# Substitutions in an antibody Fv against a Leyella stercorea leucine-rich repeat domain-containing protein

Target: MFNKDKTTLIAYISKEKNYIIPNSVTNIGDGAFWDCESLTSINIPDGVTNIGNGAFLGCKLLTNINIPDGVTNIGNAAFCGCESLTSINIPNSVTAIGNWAFEECKNLPSKTKSDIINRFGKEAFDS

Starting Fv, with heavy (HC) and light (LC) chains each numbered sequentially: VH: EVQLVESGGGLVQPGGSLRLSCAASGFTSRRLAFHWVRQAPGKGLEWVASIYDGFGMTSYADSVKGRFTISADTSKNTAYLQMNSLRAEDTAVYYCARNDKRGSGSYGQYLAYWGQGTLVTVSS VL: DIQMTQSPSSLSASVGDRVTITCRASQSVNNKLAWYQQKPGKAPKLLIYSATKLHSGVPSRFSGSRSGTDFTLTISSLQPEDFATYYCQQAVGGLVTFGQGTKVEIK

A model of the two together, with the target as the first chain:
């Protein structure tokens, strides 16, 4: 589900394990992949600048995600409950990460968590 | 024991305002959503609004957009529904509800816990 | 806007009967559907979530199934405490929609 000009992904409804977001998308909307429990991988187009609040909230099976260099904002709880996430690289372009963005990312390595905390503060994980 | 207790219902004239409260207790996670669902006398369930406090996510039914505001106070584990410009068709029992991360899957909007409801009557 | 249409609006049944209630979504909701039971003067109770999953503490005589946009709640052997109104509910994209309800009455 998209806005009129297909620049914002509003909601993903499919059960597919892998989804390729159209290259026209510049904004991953709030809750776009909320509780997409079957999703194991996803490709975020290079034109995306914003990942909304709760965009991948509860994506339990998502194992990795590449955040493109154009992203400046990652919203509150954007990856909260991504329990299978084992790696994430946050590019230098990201200037803002919301609270609890990585809450309950139980499988992130300690070094990855430390690097995020050093850069953005513990609020990315803690309540 | 988990508990949801609504308050703030009453009789109000059309065009008036009310503020409902939902006090939650016994929940182990404070990041569960609060939902308001209403039921007019003799009618079915109608979802009103949801808030995922701390996540910055709110949503509203079209019938209440611009008139109702959902909010939460995490320190009190309490949600509120500010209802403005009330109309006769807003007359209903208003239920507070919460999802259950443990029992109904992760963060879905499946309403596992419900309060007793509070009656709002909008009448001249 | 996603509309949820339940059928029938009401039905009469006897204890021991197999009861089937259907709910049709106006467009795909994936498996994001729940079923609720409500008795008069009481708050609703969650029965089924994710179309087919039984909520904790709900008797195994309740089951849910899906075929495309058609969803079914089945009570395999109706008990006296099962006379109630049943609602389906979808939750896609942060929006919540209930069906109009199905009243199950004693015959």
């Amino acid at each position: 589900m998209f806005n009129k000009d297909k620049t914002t992904l509003i909601a993903y409804i499919s059960k597919e394990k892998n989804y390729i977001i159209p290259n026209s998308v510049t904004n991953i909307g709030d809750g776009a992949f909320w509780d997409c429990e079957s999703l194991t991988s996803i490709n975020i187009p290079d034109g995306v600048t914003n990942i909304g609040n709760g965009a991948f909230l509860g994506c339990k099976l998502l194992t990795n995600i590449n955040i493109p260099d154009g992203v400046t904002n990652i919203g509150n709880a954007a990856f909260c409950g991504c329990e299978s996430l084992t790696s994430i690289n946050i590019p230098n372009s990201v200037t803002a990460i919301g609270n609890w963005a990585f809450e309950e990312c139980k499988n992130l390595p300690s070094k990855t968590k430390s690097d995020i905390i050093n850069r953005f503060g513990k609020e990315a994980f803690d309540s | 024991e988990v508990q949801l207790v609504e308050s703030g219902g009453g009789l109000v004239q059309p065009g008036g305002s009310l503020r409902l409260s939902c006090a939650a207790s016994g929940f182990t996670s404070r990041r569960l959503a609060f939902h308001w669902v209403r039921q007019a006398p003799g009618k079915g369930l109608e979802w009103v609004a949801s808030i995922y406090d701390g996540f910055g996510m709110t949503s509203y039914a079209d019938s209440v957009k611009g008139r109702f505001t959902i909010s939460a106070d995490t320190s009190k584990n309490t949600a509120y529904l500010q209802m403005n410009s009330l109309r006769a068709e807003d007359t209903a029992v208003y239920y507070c509800a919460r999802n259950d991360k443990r029992g109904s899957g992760s963060y879905g909007q499946y309403l596992a816990y419900w309060g007793q409801g509070t009656l709002v009557t909008v009448s001249s | 806007d996603i509309q949820m249409t339940q059928s029938p609006s009401s039905l009469s049944a006897s204890v021991g009967d197999r009861v089937t209630i259907t709910c049709r979504a106006s467009q795909s909701v994936n498996n994001k559907l729940a079923w609720y039971q409500q008795k008069p003067g009481k708050a609703p109770k969650l029965l089924i979530y994710s179309a087919t999953k039984l909520h904790s503490g709900v008797p195994s005589r309740f089951s849910g199934s899906r075929s495309g946009t058609d969803f079914t709640l089945t009570i395999s052997s109706l008990q006296p405490e099962d006379f109630a109104t049943y609602y389906c509910q979808q939750a896609v994209g942060g929006l919540v929609t209930f069906g109009q309800g199905t009243k199950v009455e004693i015959k």

All structures and changes in binding came from computation, not experiment.

## HC Tyr52Ile/Gly105Asn/Tyr107Ser

The starting Fv was the first template, the best design so far. HC Tyr52 lay against target Trp34, and HC Gly105 grazed target Lys60. HC Tyr107 touched target Leu57, Gly58 and Gly81 and hydrogen-bonded to target Trp34, Asp35 and Glu104.

Predicted binding was about unchanged, so the template stayed. HC Ile52 still met target Trp34, while HC Asn105 and HC Ser107 made only glancing contact. The Fv moved, and new contacts elsewhere may have offset the lost ring.

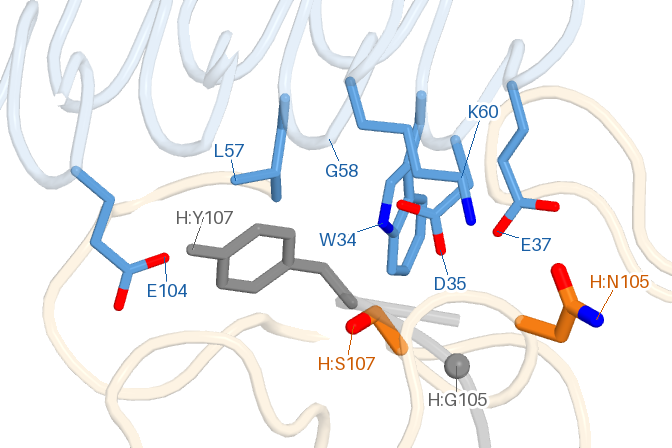
HC Tyr107Ser/Gly105Asn near target Asp35, Leu57 and Glu104, with old side chains gray, new ones orange and target residues blue. These views use one predicted model apiece and draw its polar contacts as dashes; a bond that most other predictions lack is treated as absent in the text.

## HC Met57Leu

HC Met57 rested on target Trp34 and Asn53.

This candidate was predicted to bind better and became the template. Leucine kept both contacts and added target Asp30 and Gly54. Its compact, branched side chain probably fitted this patch more closely than flexible methionine.

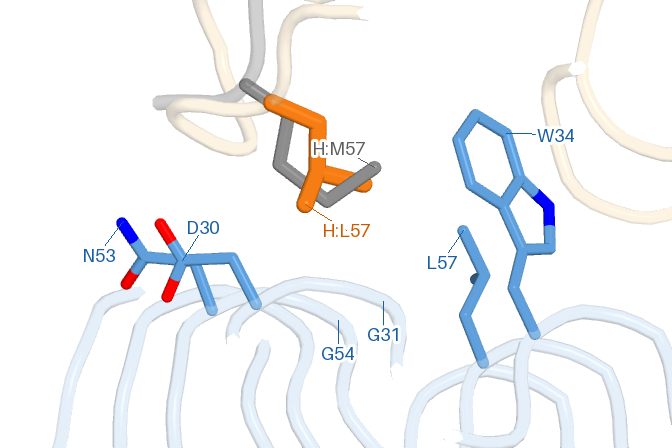
HC Met57Leu with target Asp30, Trp34, Asn53 and Gly54.

## HC Gly56Thr/Ser106Thr/LC Asn30Arg

The HC Gly56 backbone hydrogen-bonded to target Asn53. HC Ser106 brushed target Asp35 and Glu37, and LC Asn30 brushed target Glu37.

The candidate was predicted to bind worse and was dropped. LC Arg30 reached target Lys15, Asp35 and Cys36, while HC Thr106 contributed little. HC Thr56 bonded to target Asn76 instead, and neighboring HC Leu57 lost target Gly54. Disturbing this loop may have been costly, although no substitution was isolated.

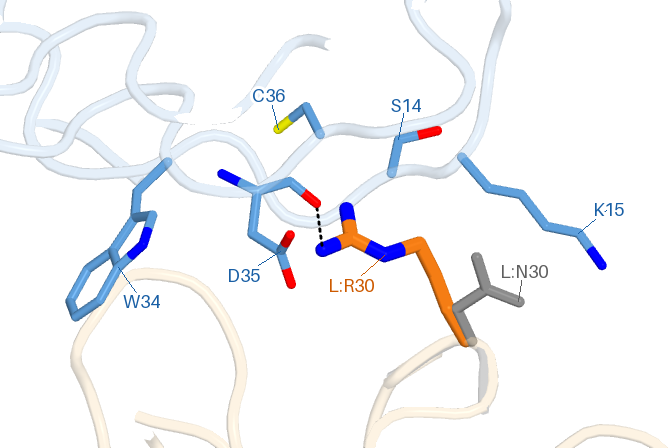
LC Asn30Arg near target Lys15, Asp35 and Cys36, with the old binder overlaid on the new pose.

## HC Gly54Ala/Phe55Tyr/LC Asn30Gly

HC Gly54 skimmed target Asn76 and Trp100, and HC Phe55 sat against target Leu57, Ala77 and Trp100. LC Asn30 lightly touched target Glu37.

Modelled binding held level, and the template was retained. HC Ala54 met target Trp100, HC Tyr55 preserved the ring's contacts, and LC Gly30 remained peripheral. The hydrophobic patch apparently accepted either ring.

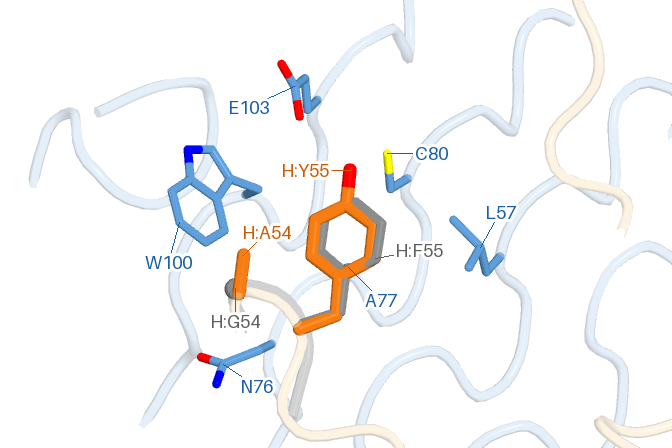
HC Phe55Tyr/Gly54Ala beside target Leu57, Ala77 and Trp100.

## HC Arg31Lys

HC Arg31 leaned on target Trp100 and formed a salt bridge with target Glu103.

No real change in binding was predicted, so arginine stayed. Lysine kept the salt bridge without the tryptophan contact, suggesting that the charge mattered more.

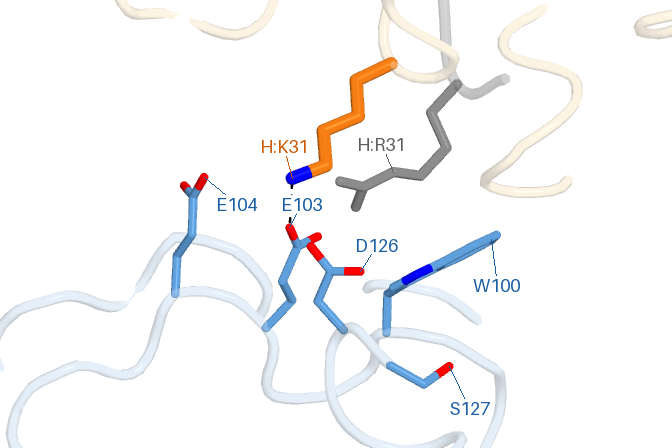
HC Arg31Lys near target Trp100 and Glu103.

## HC Arg31Lys/Gly56Pro/Leu57Ile

HC Arg31 engaged target Trp100 and Glu103, and HC Gly56 bonded to target Asn53. HC Leu57 covered target Asp30, Trp34, Asn53 and Gly54.

Predicted to bind far worse, this candidate was discarded. It could not be placed reliably, leaving no contacts to interpret. The lysine had been tolerated alone, so suspicion fell on the other two: proline restricts the backbone and lacks an amide hydrogen, and isoleucine branches closer to the backbone than leucine.

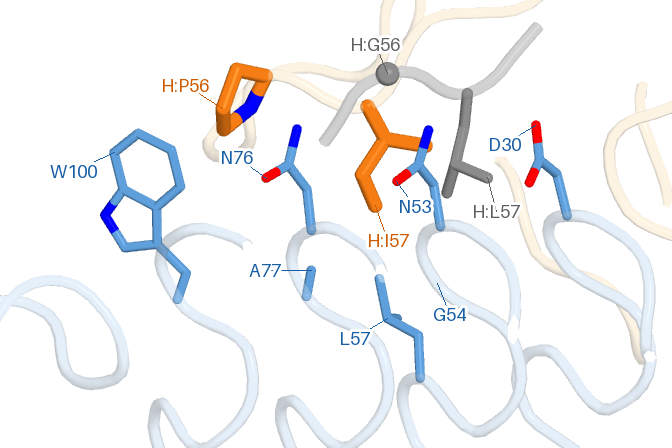
HC Leu57Ile/Gly56Pro with target Asp30, Asn53 and Gly54.

## HC Tyr107Phe

HC Tyr107 touched target Leu57 and Gly58 and hydrogen-bonded to target Glu104.

The candidate was expected to bind about as well as the template, which stood. Phenylalanine met target Leu57 and Cys80 without the hydrogen bond, so the hydroxyl seemed dispensable.

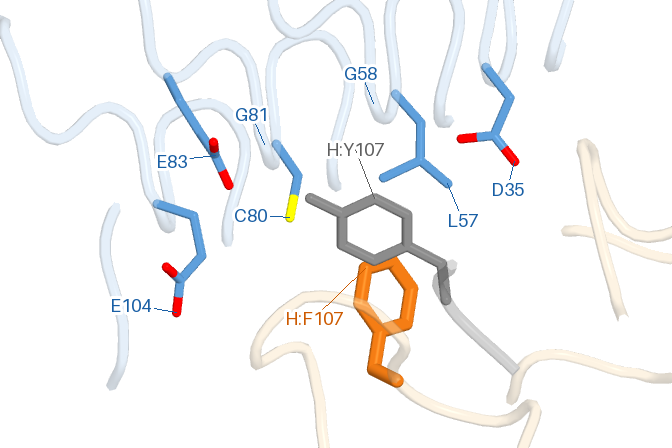
HC Tyr107Phe near target Leu57, Cys80 and Glu104.

## HC Arg31Lys/Phe55Leu/LC Gly93Arg

HC Arg31 contacted target Trp100 and Glu103, HC Phe55 contacted target Leu57, Ala77 and Trp100, and LC Gly93 grazed target Trp34.

Again predicted binding hardly moved, and nothing was carried forward. HC Lys31 kept both partners, while HC Leu55 met target Asn76 and Ala77. LC Arg93 hydrogen-bonded to target Gly31, Ala32, Trp34 and Asp35. These gains may have been cancelled as the Fv shifted, loosening HC Gly56 and HC Leu57 from target Asn53.

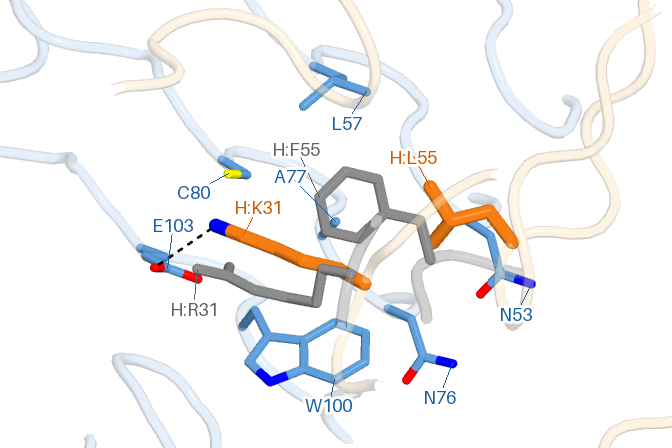
HC Phe55Leu/Arg31Lys with target Asn76, Ala77, Trp100 and Glu103.

## HC Gly105Arg/Ser106Pro/Leu111Met

HC Gly105 and HC Leu111 had no persistent target contact, and HC Ser106 only skimmed target Asp35 and Glu37.

Better binding was predicted, making this the new template. In an altered pose, HC Arg105 formed a salt bridge with target Glu104, while HC Pro106 and HC Met111 made no lasting contact. HC Arg30 gained a hydrogen bond to target Ser127, and LC Gly93 one to target Asp35. Charge pairing and a loop stiffened by proline were plausible causes, but could not be separated.

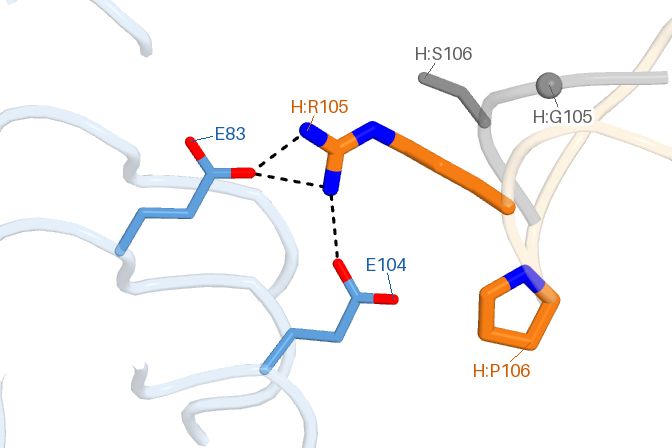
HC Ser106Pro/Gly105Arg near target Glu83 and Glu104, with the old binder overlaid on the new pose.

## HC Tyr107His

HC Tyr107 now rested against target Leu57 and Cys80.

The prediction was for similar binding, so tyrosine remained. Histidine merely brushed target Glu104, and HC Arg31 gained a salt bridge with target Asp126. The tyrosine's packing appeared replaceable.

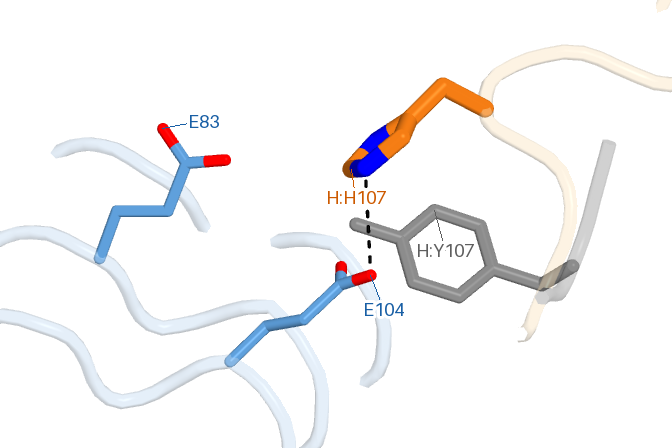
HC Tyr107His near target Glu83 and Glu104, with the old binder overlaid on the new pose.

## HC Arg30Lys/Tyr52Phe/Tyr107Phe

HC Arg30 hydrogen-bonded to target Ser127, HC Tyr52 touched target Trp34, and HC Tyr107 touched target Leu57 and Cys80.

This candidate neither gained nor lost appreciably in predicted binding and was set aside. HC Lys30 lost contact, but HC Phe52 stayed on target Trp34 and HC Phe107 met target Leu57 and Gly58. Neither hydroxyl, nor the bond to target Ser127, looked essential.

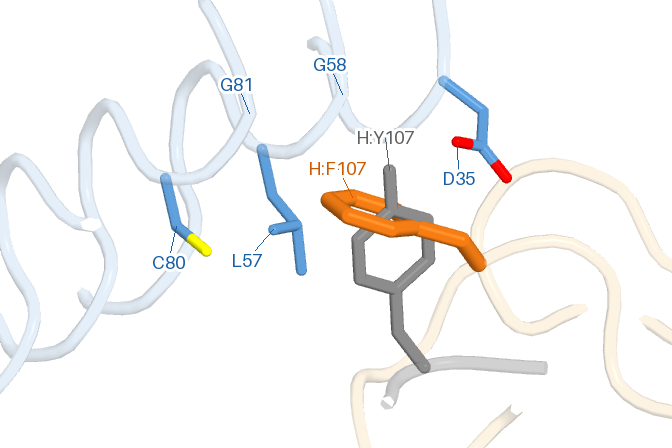
HC Tyr107Phe beside target Leu57 and Gly58, with the old binder overlaid on the new pose.

## HC Arg30Lys/Gly56Arg/LC Gly93Asp

HC Arg30 bonded to target Ser127. The backbones of HC Gly56 and LC Gly93 bonded to target Asn53 and Asp35, respectively.

Predicted binding fell sharply, and the template was kept. HC Lys30 again lost contact, and both backbone bonds disappeared. HC Arg56 made only faint contacts, although LC Asp93 paired with target Lys15. Replacing the glycines was the likelier cost, perhaps through loop strain or an added negative charge near target Asp35.

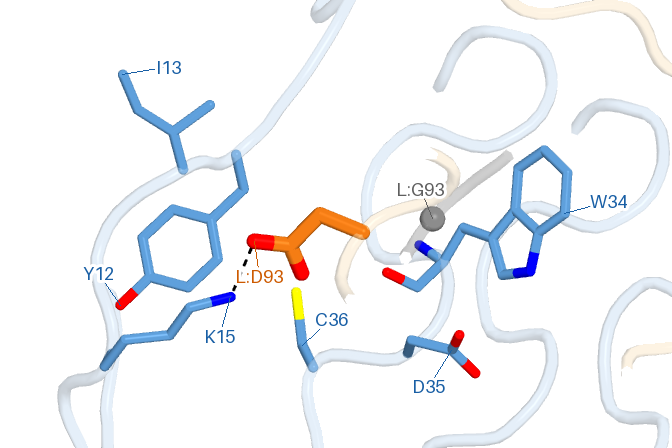
LC Gly93Asp near target Lys15, Trp34 and Asp35.

## HC Arg31Met/Phe55Thr/LC Gly93Trp

HC Arg31 engaged target Trp100 and Glu103, HC Phe55 covered target Leu57, Ala77 and Trp100, and LC Gly93 bonded to target Asp35.

The candidate was predicted to bind much worse and was not kept. HC Met31 touched target Cys80 and Glu103 without a salt bridge, and HC Thr55 scarcely reached the target. The Fv shifted, with LC Trp93 against target Asp30, Gly31 and Trp34, and HC Leu57 off that tryptophan. Lost charge, lost packing and added bulk could each have contributed.

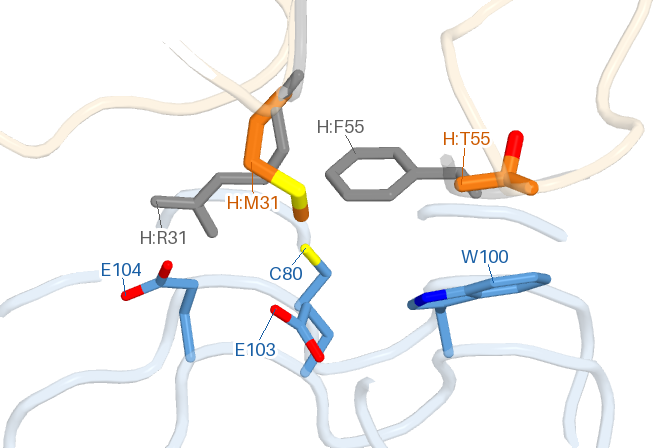
HC Phe55Thr/Arg31Met near target Cys80, Trp100 and Glu103, with the old binder overlaid on the new pose.

## HC Leu57Phe

HC Leu57 fitted against target Asp30, Trp34, Asn53 and Gly54.

Far worse binding was predicted, so leucine stayed. Phenylalanine met target Asp30, Gly31 and Trp34 but lost target Asn53 and Gly54. The Fv moved, breaking hydrogen bonds to target Asp35, Glu37 and Ser127. The ring was probably too bulky for this site.

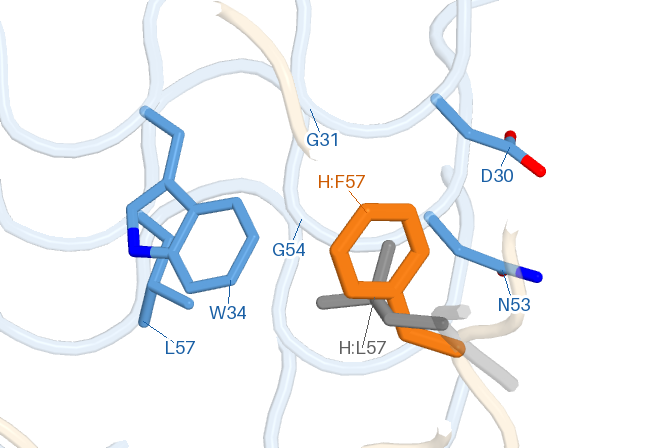
HC Leu57Phe with target Asp30, Gly31, Trp34 and Asn53.

## HC Phe55Tyr/Arg102Asn/LC Val92His

HC Phe55 lay on target Leu57, Ala77 and Trp100. HC Arg102 had no stable contact, and LC Val92 grazed target Asp35.

This candidate was predicted to bind better and replaced the template. HC Tyr55 kept target Ala77 and Trp100 and hydrogen-bonded to target Glu103. LC His92 settled against target Asp35, while HC Asn102 stayed clear. Both new contacts may have helped, though the tyrosine had brought no gain in an earlier combination.

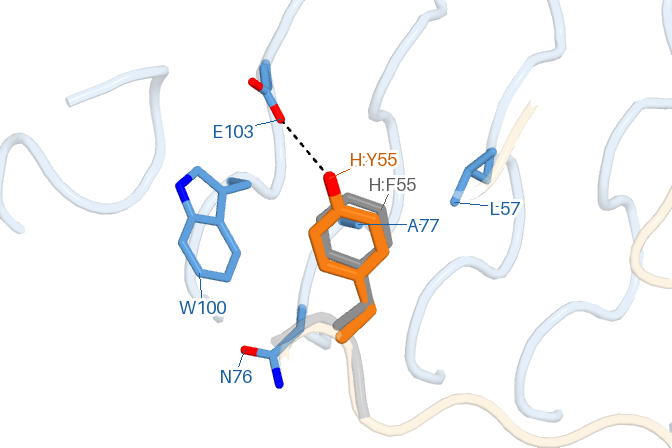
HC Phe55Tyr beside target Ala77, Trp100 and Glu103.

## The final design

The best design carried HC Phe55Tyr/Met57Leu/Arg102Asn/Gly105Arg/Ser106Pro/Leu111Met/LC Val92His. It was predicted to bind far better than the starting Fv, with moderate confidence in the modelled interface.

Final sequence: VH: EVQLVESGGGLVQPGGSLRLSCAASGFTSRRLAFHWVRQAPGKGLEWVASIYDGYGLTSYADSVKGRFTISADTSKNTAYLQMNSLRAEDTAVYYCARNDKNGSRPYGQYMAYWGQGTLVTVSS VL: DIQMTQSPSSLSASVGDRVTITCRASQSVNNKLAWYQQKPGKAPKLLIYSATKLHSGVPSRFSGSRSGTDFTLTISSLQPEDFATYYCQQAHGGLVTFGQGTKVEIK

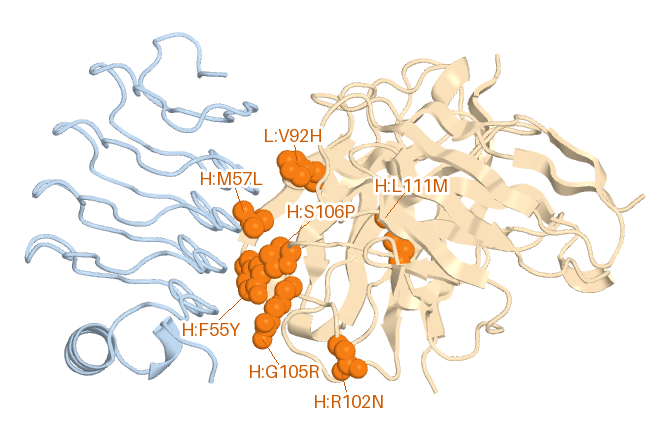
The final complex, with the target pale blue, the binder pale orange and substituted side chains as orange spheres.

## What the predictions favored

The clearest preference was for leucine at HC 57, beside target Trp34 and Asn53, over methionine and especially phenylalanine. The better designs also had glycine at HC 56, an aromatic ring at HC 55 against target Ala77 and Trp100, and positive side chains at HC 31 and HC 105 facing target Glu103 and Glu104. LC Lys32, LC His92 and the LC Gly93 backbone engaged target Asp35. HC 52 accepted several hydrophobic side chains against target Trp34, and HC 107 was permissive.

The predictions argued against a bulky ring at HC 57. Less certainly, since these came only in combinations, they disfavored replacing HC Gly56, an uncharged HC 31, a small polar HC 55, and aspartate or tryptophan at LC 93.